# Redesigning a minibinder against a Pelagibius DUF1828 protein

Our target was a DUF1828 domain-containing protein from Pelagibius.

Target sequence: MQLGLLKSSADRDGSYYAEFSAGDGVRVLSEAACVYMDGDAFEALCFVAGNFRVSSTTTIEGFAIDRLVEELNDAAQRISHSDSAKQIWPLSASYGYTQFNSIKDWEAGRRDFSVMLRELGQWLQTVRARDEPVTIRGV

Starting binder sequence: MNLKGLSEKEQEKEFLKAFKKVKKEVEKLIKKDKPEEAYKLFAKFFAENKDLFLQFDQKPAGRELHEKIIAAEEEKKRREKQ

In silico complex, binder last:
């Protein structure tokens, strides 16, 4: 499981990635309008923030984007202050969380996951500032 | 949980019924000061029905129940540190 927000499709290793794109999903304007997330990390995000279906395409705009940003920042804060992955997710919620079951592994994991969520929030705010919708293509 | 042969509406009804039953058992275990058992019960139910939580918009309710279990575990740990 890769914890980080990818800004180029060339940085992906394989095809199991969720995509966040500026626009309504009918027309892809440019690769610079997209960010990518590891599919297992996106599944984890779907538990802690938003109301996305892991395997669906969802388009949000306006105040729905503002609400998602708020939820991502709240989740990032909850994750950064937790002592274990168990405090955030049920142990069997995702295959990727079983590798963070020690306090040492969790310290790196909570930092990287929290940074990823905050970076996604920042990217969403840049799209929101342009008054554009965001299309989220799950896995 | 096996929902084979049910319409989507029937699947939702059966899932929500099962989830309500699990919530009751979790709360009962917390009340008996057994949050560790409540955690195992909820974690198993969530893992077996993860797609249904997403499909029927029960993710917020699942987070709420999970947080209740963790709060009970932390409270118990604080009492036992004495």
């Amino acid at each position: 499981m890769q914890l980080g927000l990818l800004k180029s499709s060339a940085d992906r290793d394989g095809s199991y990635y969720a995509e966040f794109s500026a626009g309504d999903g009918v027309r892809v304007l440019s690769e610079a309008a997209c960010v990518y997330m590891d599919g297992d990390a996106f599944e984890a995000l779907c538990f802690v923030a938003g109301n996305f279906r892991v395997s669906s395409t969802t388009t949000i705009e306006g105040f729905a984007i503002d609400r998602l940003v708020e939820e991502l920042n709240d989740a990032a804060q909850r994750i950064s202050h937790s002592d274990s992955a168990k405090q955030i997710w049920p142990l069997s919620a995702s295959y990727g969380y079983t590798q963070f079951n020690s306090i040492k592994d969790w310290e790196a994991g909570r930092r990287d996951f929290s940074v990823m969520l905050r970076e996604l929030g920042q990217w969403l705010q840049t799209v929101r500032a342009r008054d554009e919708p965001v299309t989220i293509r799950g896995v | 949980m096996n929902l084979k042969g049910l319409s989507e509406k029937e699947q939702e009804k059966e899932f929500l019924k099962a989830f309500k039953k699990v919530k009751k058992e979790v709360e009962k275990l917390i009340k008996k000061d057994k949050p560790e058992e409540a955690y195992k019960l909820f974690a198993k139910f969530f893992a077996e029905n993860k797609d249904l939580f997403l499909q029927f918009d029960q993710k917020p309710a699942g987070r709420e129940l999970h947080e209740k279990i963790i709060a009970a575990e932390e409270e118990k740990k604080r009492r036992e540190k004495q």

Every structure and every judgment about binding here came from computation rather than experiment.

## Mutant 1: D57E/K59R/R63K

The predicted verdict on D57E/K59R/R63K was reduced binding, so the starting design remained our best so far, the incumbent.

Consider what those binder residues had been doing. D57, in a loop, only grazed the target's N51. On helix 3, K59 hydrogen-bonded to the target backbone at C46, A49 and G50 and lay against C46 and F47, while R63 both bonded to the backbone of F47 and rested on that residue. The mutant could not be placed reliably on the target. Every charge was preserved, so side-chain length and shape may have mattered, but we could not blame any one swap.

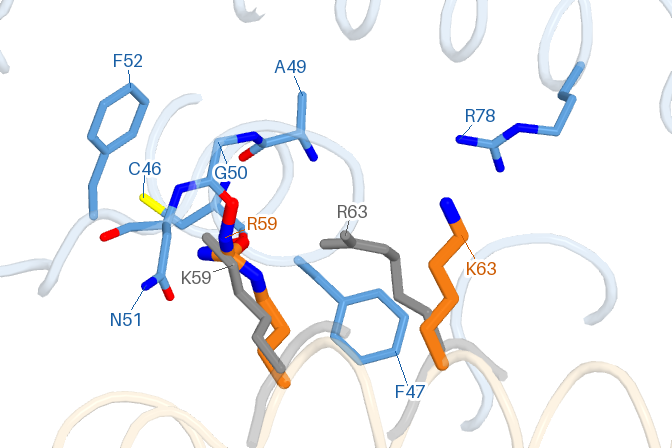
K59R and R63K near target residues including C46, F47, A49 and G50, with old side chains in gray, new ones in orange and the target's residues in blue. Only one of the repeated predictions is pictured each time, with dashes for its possible hydrogen bonds; the text counts only contacts that most of the models share.

## Mutant 2: Y39F/Q55K/K59R

With Y39F/Q55K/K59R, the binder's predicted affinity for the target fell, and the incumbent stayed.

Y39, on binder helix 2, had nestled against the target's K86, P90 and L91 and hydrogen-bonded to the L91 backbone. Phenylalanine keeps the ring but lacks the hydroxyl for such a bond. Q55, on the same helix, had bonded to the target's R53 through its backbone, which lysine could in principle also do. No dependable pose emerged. K59R had now appeared in two losing mutants, which made it a suspect, though it always had company.

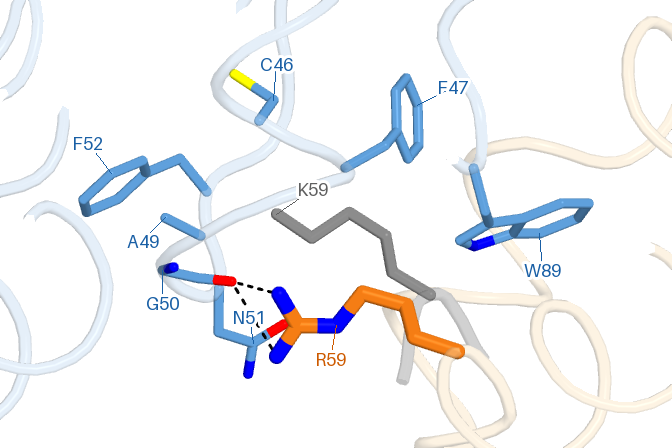
K59R beside target residues including C46, F47, A49 and G50.

## Mutant 3: E67D

Next came the binder carrying E67D, which was predicted to bind less well than the incumbent and was dropped.

E67, on binder helix 3, had only just reached the target's R78. Aspartate carries the same charge on a side chain one carbon shorter, so it may have weakened an already distant attraction. That remained a guess, because the mutant's position on the target was uncertain.

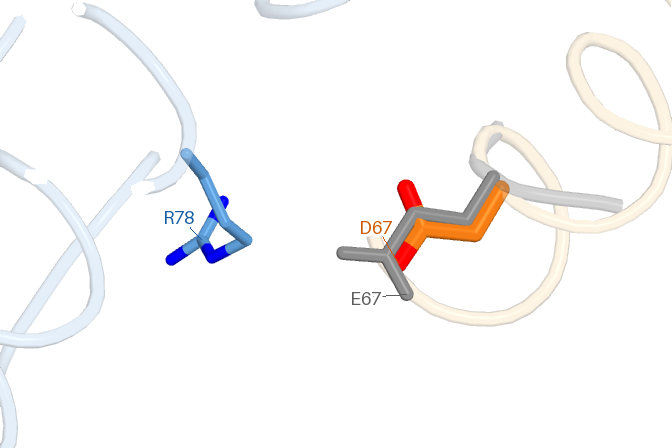
E67D and the target's R78, with the mutant laid onto the earlier design's pose.

## Mutant 4: A43M

For A43M, the computed verdict was weaker binding, and the alanine stayed.

The backbone of A43, on binder helix 2, had hydrogen-bonded to the target's S92. When a main chain comes that close to its partner, there is often little room for a side chain. Methionine plausibly crowded the interface, although there was no trustworthy pose in which to check.

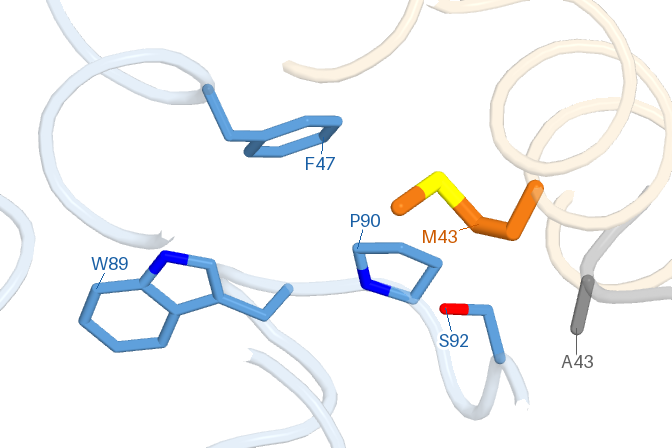
A43M among the target's F47, W89, P90 and S92.

## Mutant 5: H66Q

With H66Q, the modelled affinity dropped, leaving the incumbent in place.

H66, on binder helix 3, had done two jobs: it hydrogen-bonded to the backbone of the target's K86, and it fitted against Q87, I88, W89 and P90. Glutamine can offer a similar hydrogen bond, but it is flexible and has no ring. The mutant found no convincing placement, suggesting that histidine's shape mattered along with its polarity.

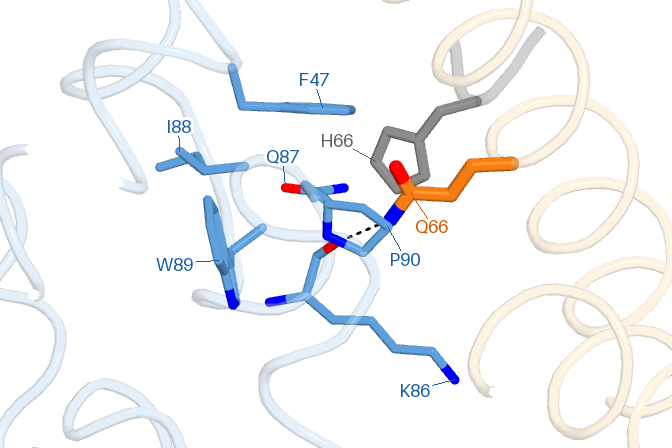
H66Q with the target's F47 and the stretch from K86 to P90.

## Mutant 6: D57T/H66Y/E73Q

The binder carrying D57T/H66Y/E73Q underperformed the incumbent in predicted binding, and none of these swaps was kept.

D57T altered the binder loop residue that brushed the target's N51. H66Y put a larger ring where histidine had met the target's K86 to P90 stretch. E73Q, also on helix 3, removed the charge behind a salt bridge to the target's K86. Crowding and lost attraction were both plausible, but with no settled pose we could not separate them.

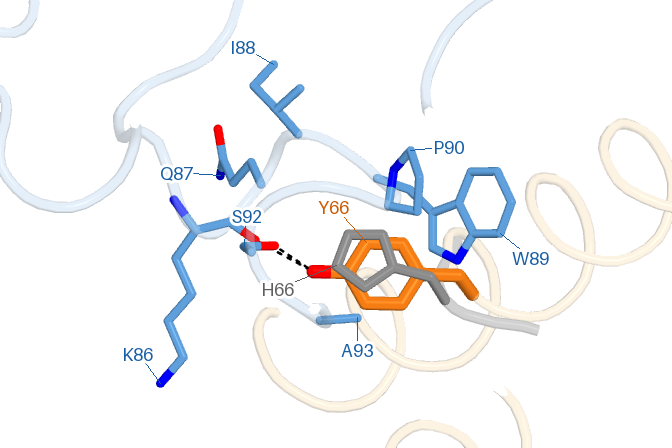
H66Y with target residues K86 through P90, S92 and A93.

## Mutant 7: Q55E

The verdict on Q55E was improved predicted binding, and this mutant became the incumbent.

Q55, near the end of binder helix 2, had made a backbone hydrogen bond to the target's R53, whereas E55 made only glancing contact with it. So the contacts did not explain the gain. A negative charge near an arginine might have helped through longer-range attraction.

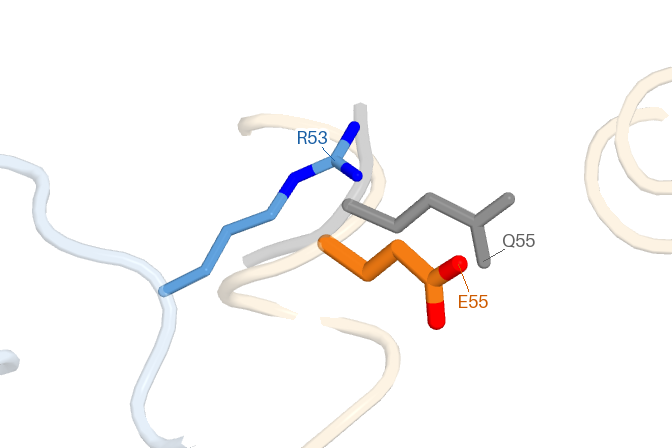
Q55E next to the target's R53.

## Mutant 8: H66Y

With H66Y added to the new incumbent, predicted affinity fell sharply, so histidine was retained.

This time the tyrosine was tested alone. In the incumbent, the binder's H66 bonded to the backbone of the target's K86 and leaned on W89; the mutant had no well-defined pose. Recall that glutamine had also lost here. Neither polarity nor an aromatic ring seemed sufficient, and I would infer that this spot suited a compact ring with a hydrogen-bonding atom built into it.

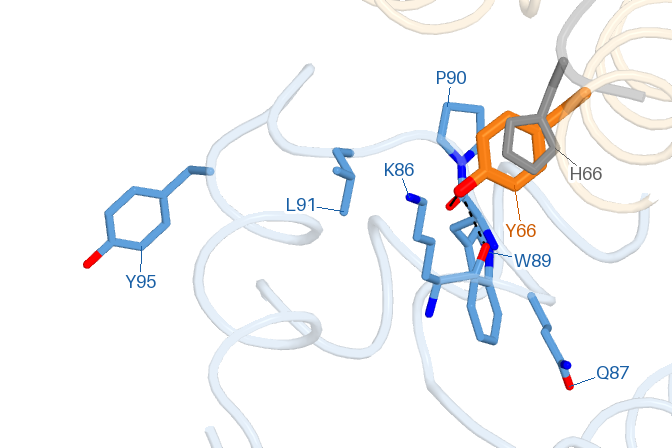
H66Y near target residues including K86, Q87, W89 and P90.

## Mutant 9: P60K

Then came the binder carrying P60K, which was predicted to outperform the incumbent. It took over, bringing Q55E with it.

Neither proline nor lysine at this position on binder helix 3 kept any steady contact with the target. Elsewhere, though, the binder's Y39 gained a hydrogen bond to the backbone of the target's K86. Proline restricts the main chain, so replacing it may have let the helices settle differently. Any such effect would have been indirect.

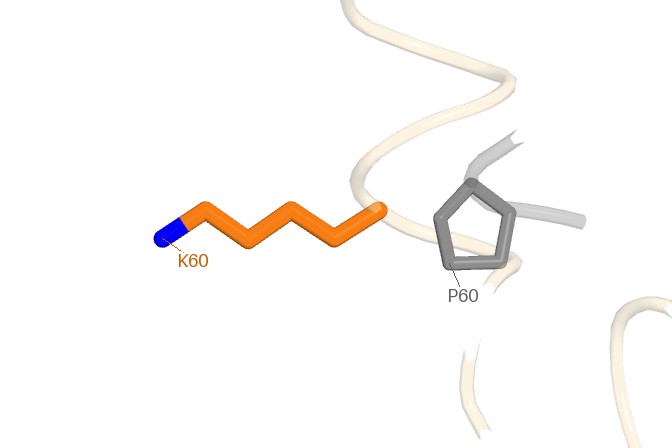
P60K, with no target residue close enough to be drawn.

## Mutant 10: E25K

The computed verdict on E25K was essentially unchanged binding, and the swap was not carried forward.

Position 25, on binder helix 1, had no lasting contact with the target before or after. Even a charge reversal was tolerated, presumably because it lay away from the interface.

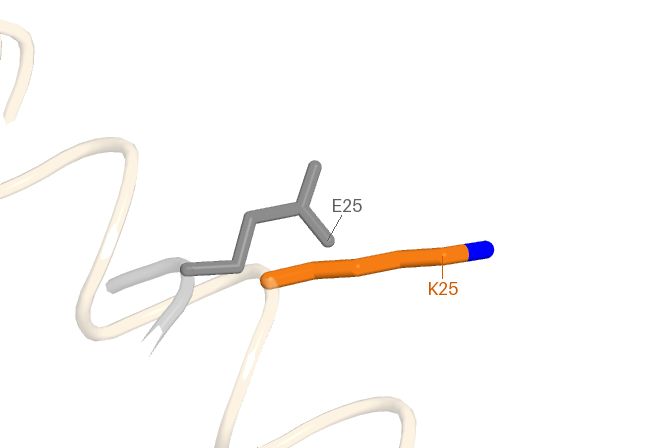
E25K, with no target residue within drawing range.

## Mutant 11: E36D

With E36D, the expected affinity stayed about where it was, and the incumbent held.

Neither glutamate nor the shorter aspartate at this site on binder helix 2 engaged the target consistently. The binder's K59 picked up a contact with the target's C46, but that brought no evident benefit.

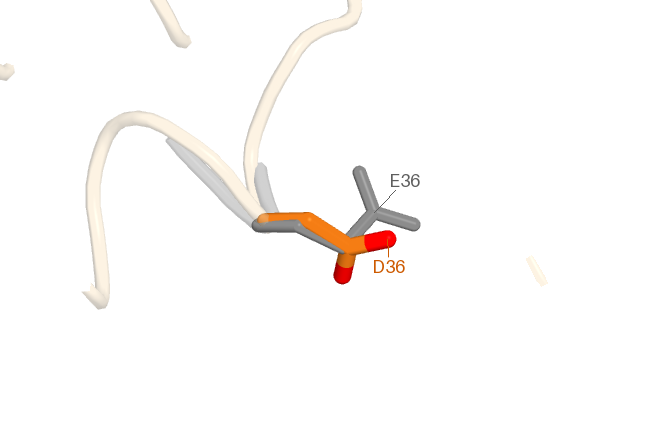
E36D, with no target residue near enough to appear.

## Mutant 12: E37K/K40E/Q58E

The binder carrying E37K/K40E/Q58E beat the incumbent in predicted binding, and all three swaps joined Q55E and P60K.

Binder positions 37, on helix 2, and 58, in the loop, made no steady target contact in either form. Nor had K40, on helix 2. But E40 hydrogen-bonded to the target's S92 and S94, bonded to the backbone of A93 and S94, and sat against S92 and A93. A carboxylate suits such a loop, since it can accept hydrogen bonds from both serine hydroxyls and backbone amides.

Elsewhere, the binder's E8 gained a salt bridge to the target's R53, while its L54 met the target's E43 and formed a backbone-to-backbone hydrogen bond with V54. The binder's K59 lost its bonds to the target's C46 and A49 and its contact with F47. K40E was the most visible candidate for the gain, but the swaps arrived together, so the credit went to the set.

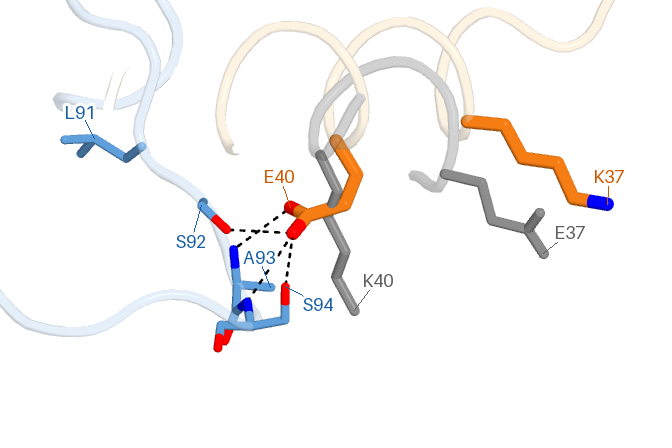
K40E and E37K with the target's L91, S92, A93 and S94.

## Mutant 13: F42G/K44A/E67I

The predicted verdict on F42G/K44A/E67I was greatly reduced binding, and the mutant was discarded.

On binder helix 2, F42 had rested on the target's P90, and K44 had skimmed S92 and S94. On helix 3, E67 by now formed a salt bridge with the target's R78. Glycine removed an aromatic surface and may have loosened its helix, while isoleucine could not pair with arginine's charge. No reliable complex was predicted, and any of the swaps could have contributed.

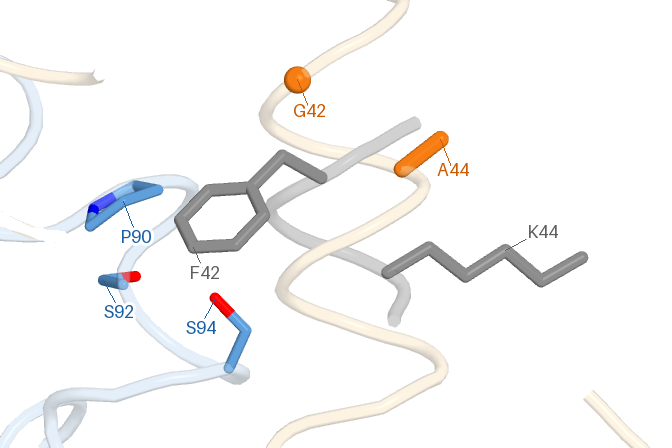
K44A and F42G near the target's P90, S92 and S94.

## Mutant 14: E36D

With E36D tried again, now on the current incumbent, computed affinity fell steeply, and E36 stayed.

Binder position 36 still made no steady target contact, yet the pose shifted. The binder's E8 lost its salt bridge to the target's R53, and Y39 lost its bonds to the target backbone at K86 and W89. New contacts, from the binder's A43 to the target's Y95 and from K59 to the target's C46 and F47, evidently did not compensate.

Why had the same swap been harmless before? Its own contacts gave no answer. The nearby binder positions 37 and 40 had since reversed charge, so its effect may have depended on those neighbors.

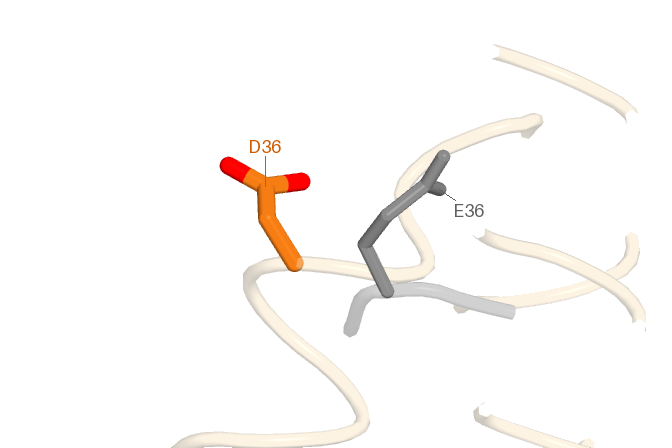
E36D, with no target residue close enough to be shown.

## Mutant 15: Y39E/K50N/L54W

The binder carrying Y39E/K50N/L54W fell far short of the incumbent in predicted binding and was set aside.

All three swaps lay on binder helix 2. Y39 had bonded to the target backbone at K86, W89 and L91; E39 still touched K86 but traded those bonds for a salt bridge to it. K50 had formed a salt bridge with the target's E43, hydrogen-bonded to Q99 and lain against Q99 and F100; the shorter, neutral N50 only met the target's Y97. W54 kept leucine's contacts with the target's F47 and V54 and added C46, but lost E43 and the backbone bond to V54.

The binder's F46 also reached the target's Y97, but E8 lost its salt bridge and E40 lost part of its hold on the target loop. The new contacts seemed a poor exchange for that polar network, though no single swap could be blamed.

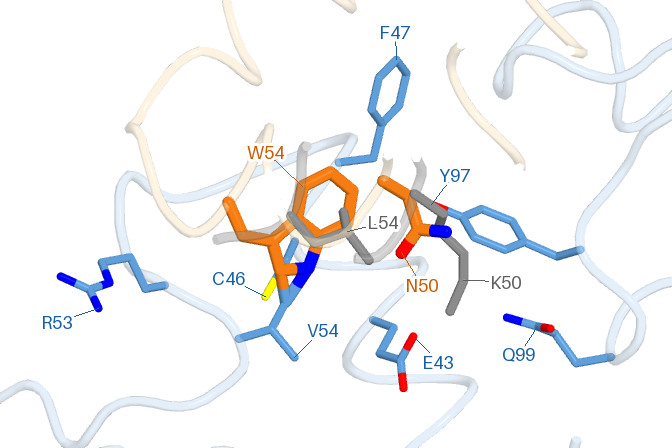
L54W and K50N among target residues including E43, F47, V54, Y97 and Q99.

## Mutant 16: E40F

For E40F, the modelled verdict was much weaker binding, so the glutamate remained.

The binder's E40 had gripped the target's S92, A93 and S94. F40, whose ring cannot make those hydrogen bonds, found no stable contact at all. The binder's Y39 also lost its bonds to the target's K86 and W89, and A43 parted from the target's L91, although K59 gained contacts with the target's C46, F47 and G50. This single swap supported the idea that E40 helped anchor the binder, without telling us how much of the damage came from phenylalanine's bulk.

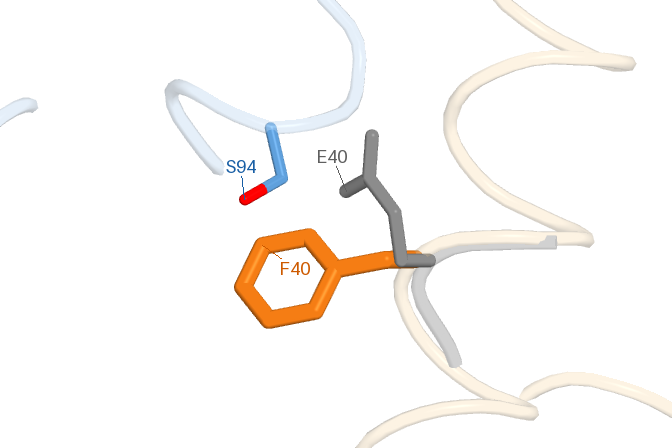
E40F and the target's S94, with the old binder laid onto the new pose.

## What the predictions favored

The best design overall was mutant 12, carrying E37K/K40E/Q55E/Q58E/P60K. It was predicted to bind far better than the starting design, and its interface was modelled with confidence.

Final binder sequence: MNLKGLSEKEQEKEFLKAFKKVKKEVEKLIKKDKPEKAYELFAKFFAENKDLFLEFDEKKAGRELHEKIIAAEEEKKRREKQ

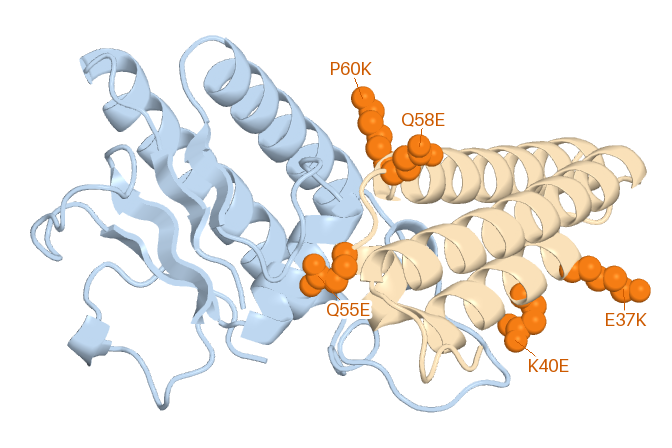
The whole final complex, with the target in pale blue, the binder in pale orange and the side chains that differ from the start as orange spheres.

So what did this target want? The predictions favored side chains that could hydrogen-bond to its exposed backbone: tyrosine at binder position 39 for the target's K86, W89 and L91, glutamate at 40 for the S92 to S94 loop, and histidine at 66 for K86. Alongside these, they favored a small residue at binder position 43 and retained the hydrophobic F42, F46 and L54, which together covered the target's P90, F47 and F100.

Complementary charges completed the predicted interface, with the binder's E8, K50 and E67 pairing with the target's R53, E43 and R78, respectively. The binder's K59 and R63 held the region around the target's C46 and F47, although extra K59 contacts were no guarantee of a better design. Several of these residues were changed only in groups, or never, so their roles were less certain.

The predictions argued against bulk at binder position 43, phenylalanine at 40, glutamine or tyrosine at 66, and a shorter acid at 67. They also favored keeping E36 in the final design, where a swap that had once been harmless became costly.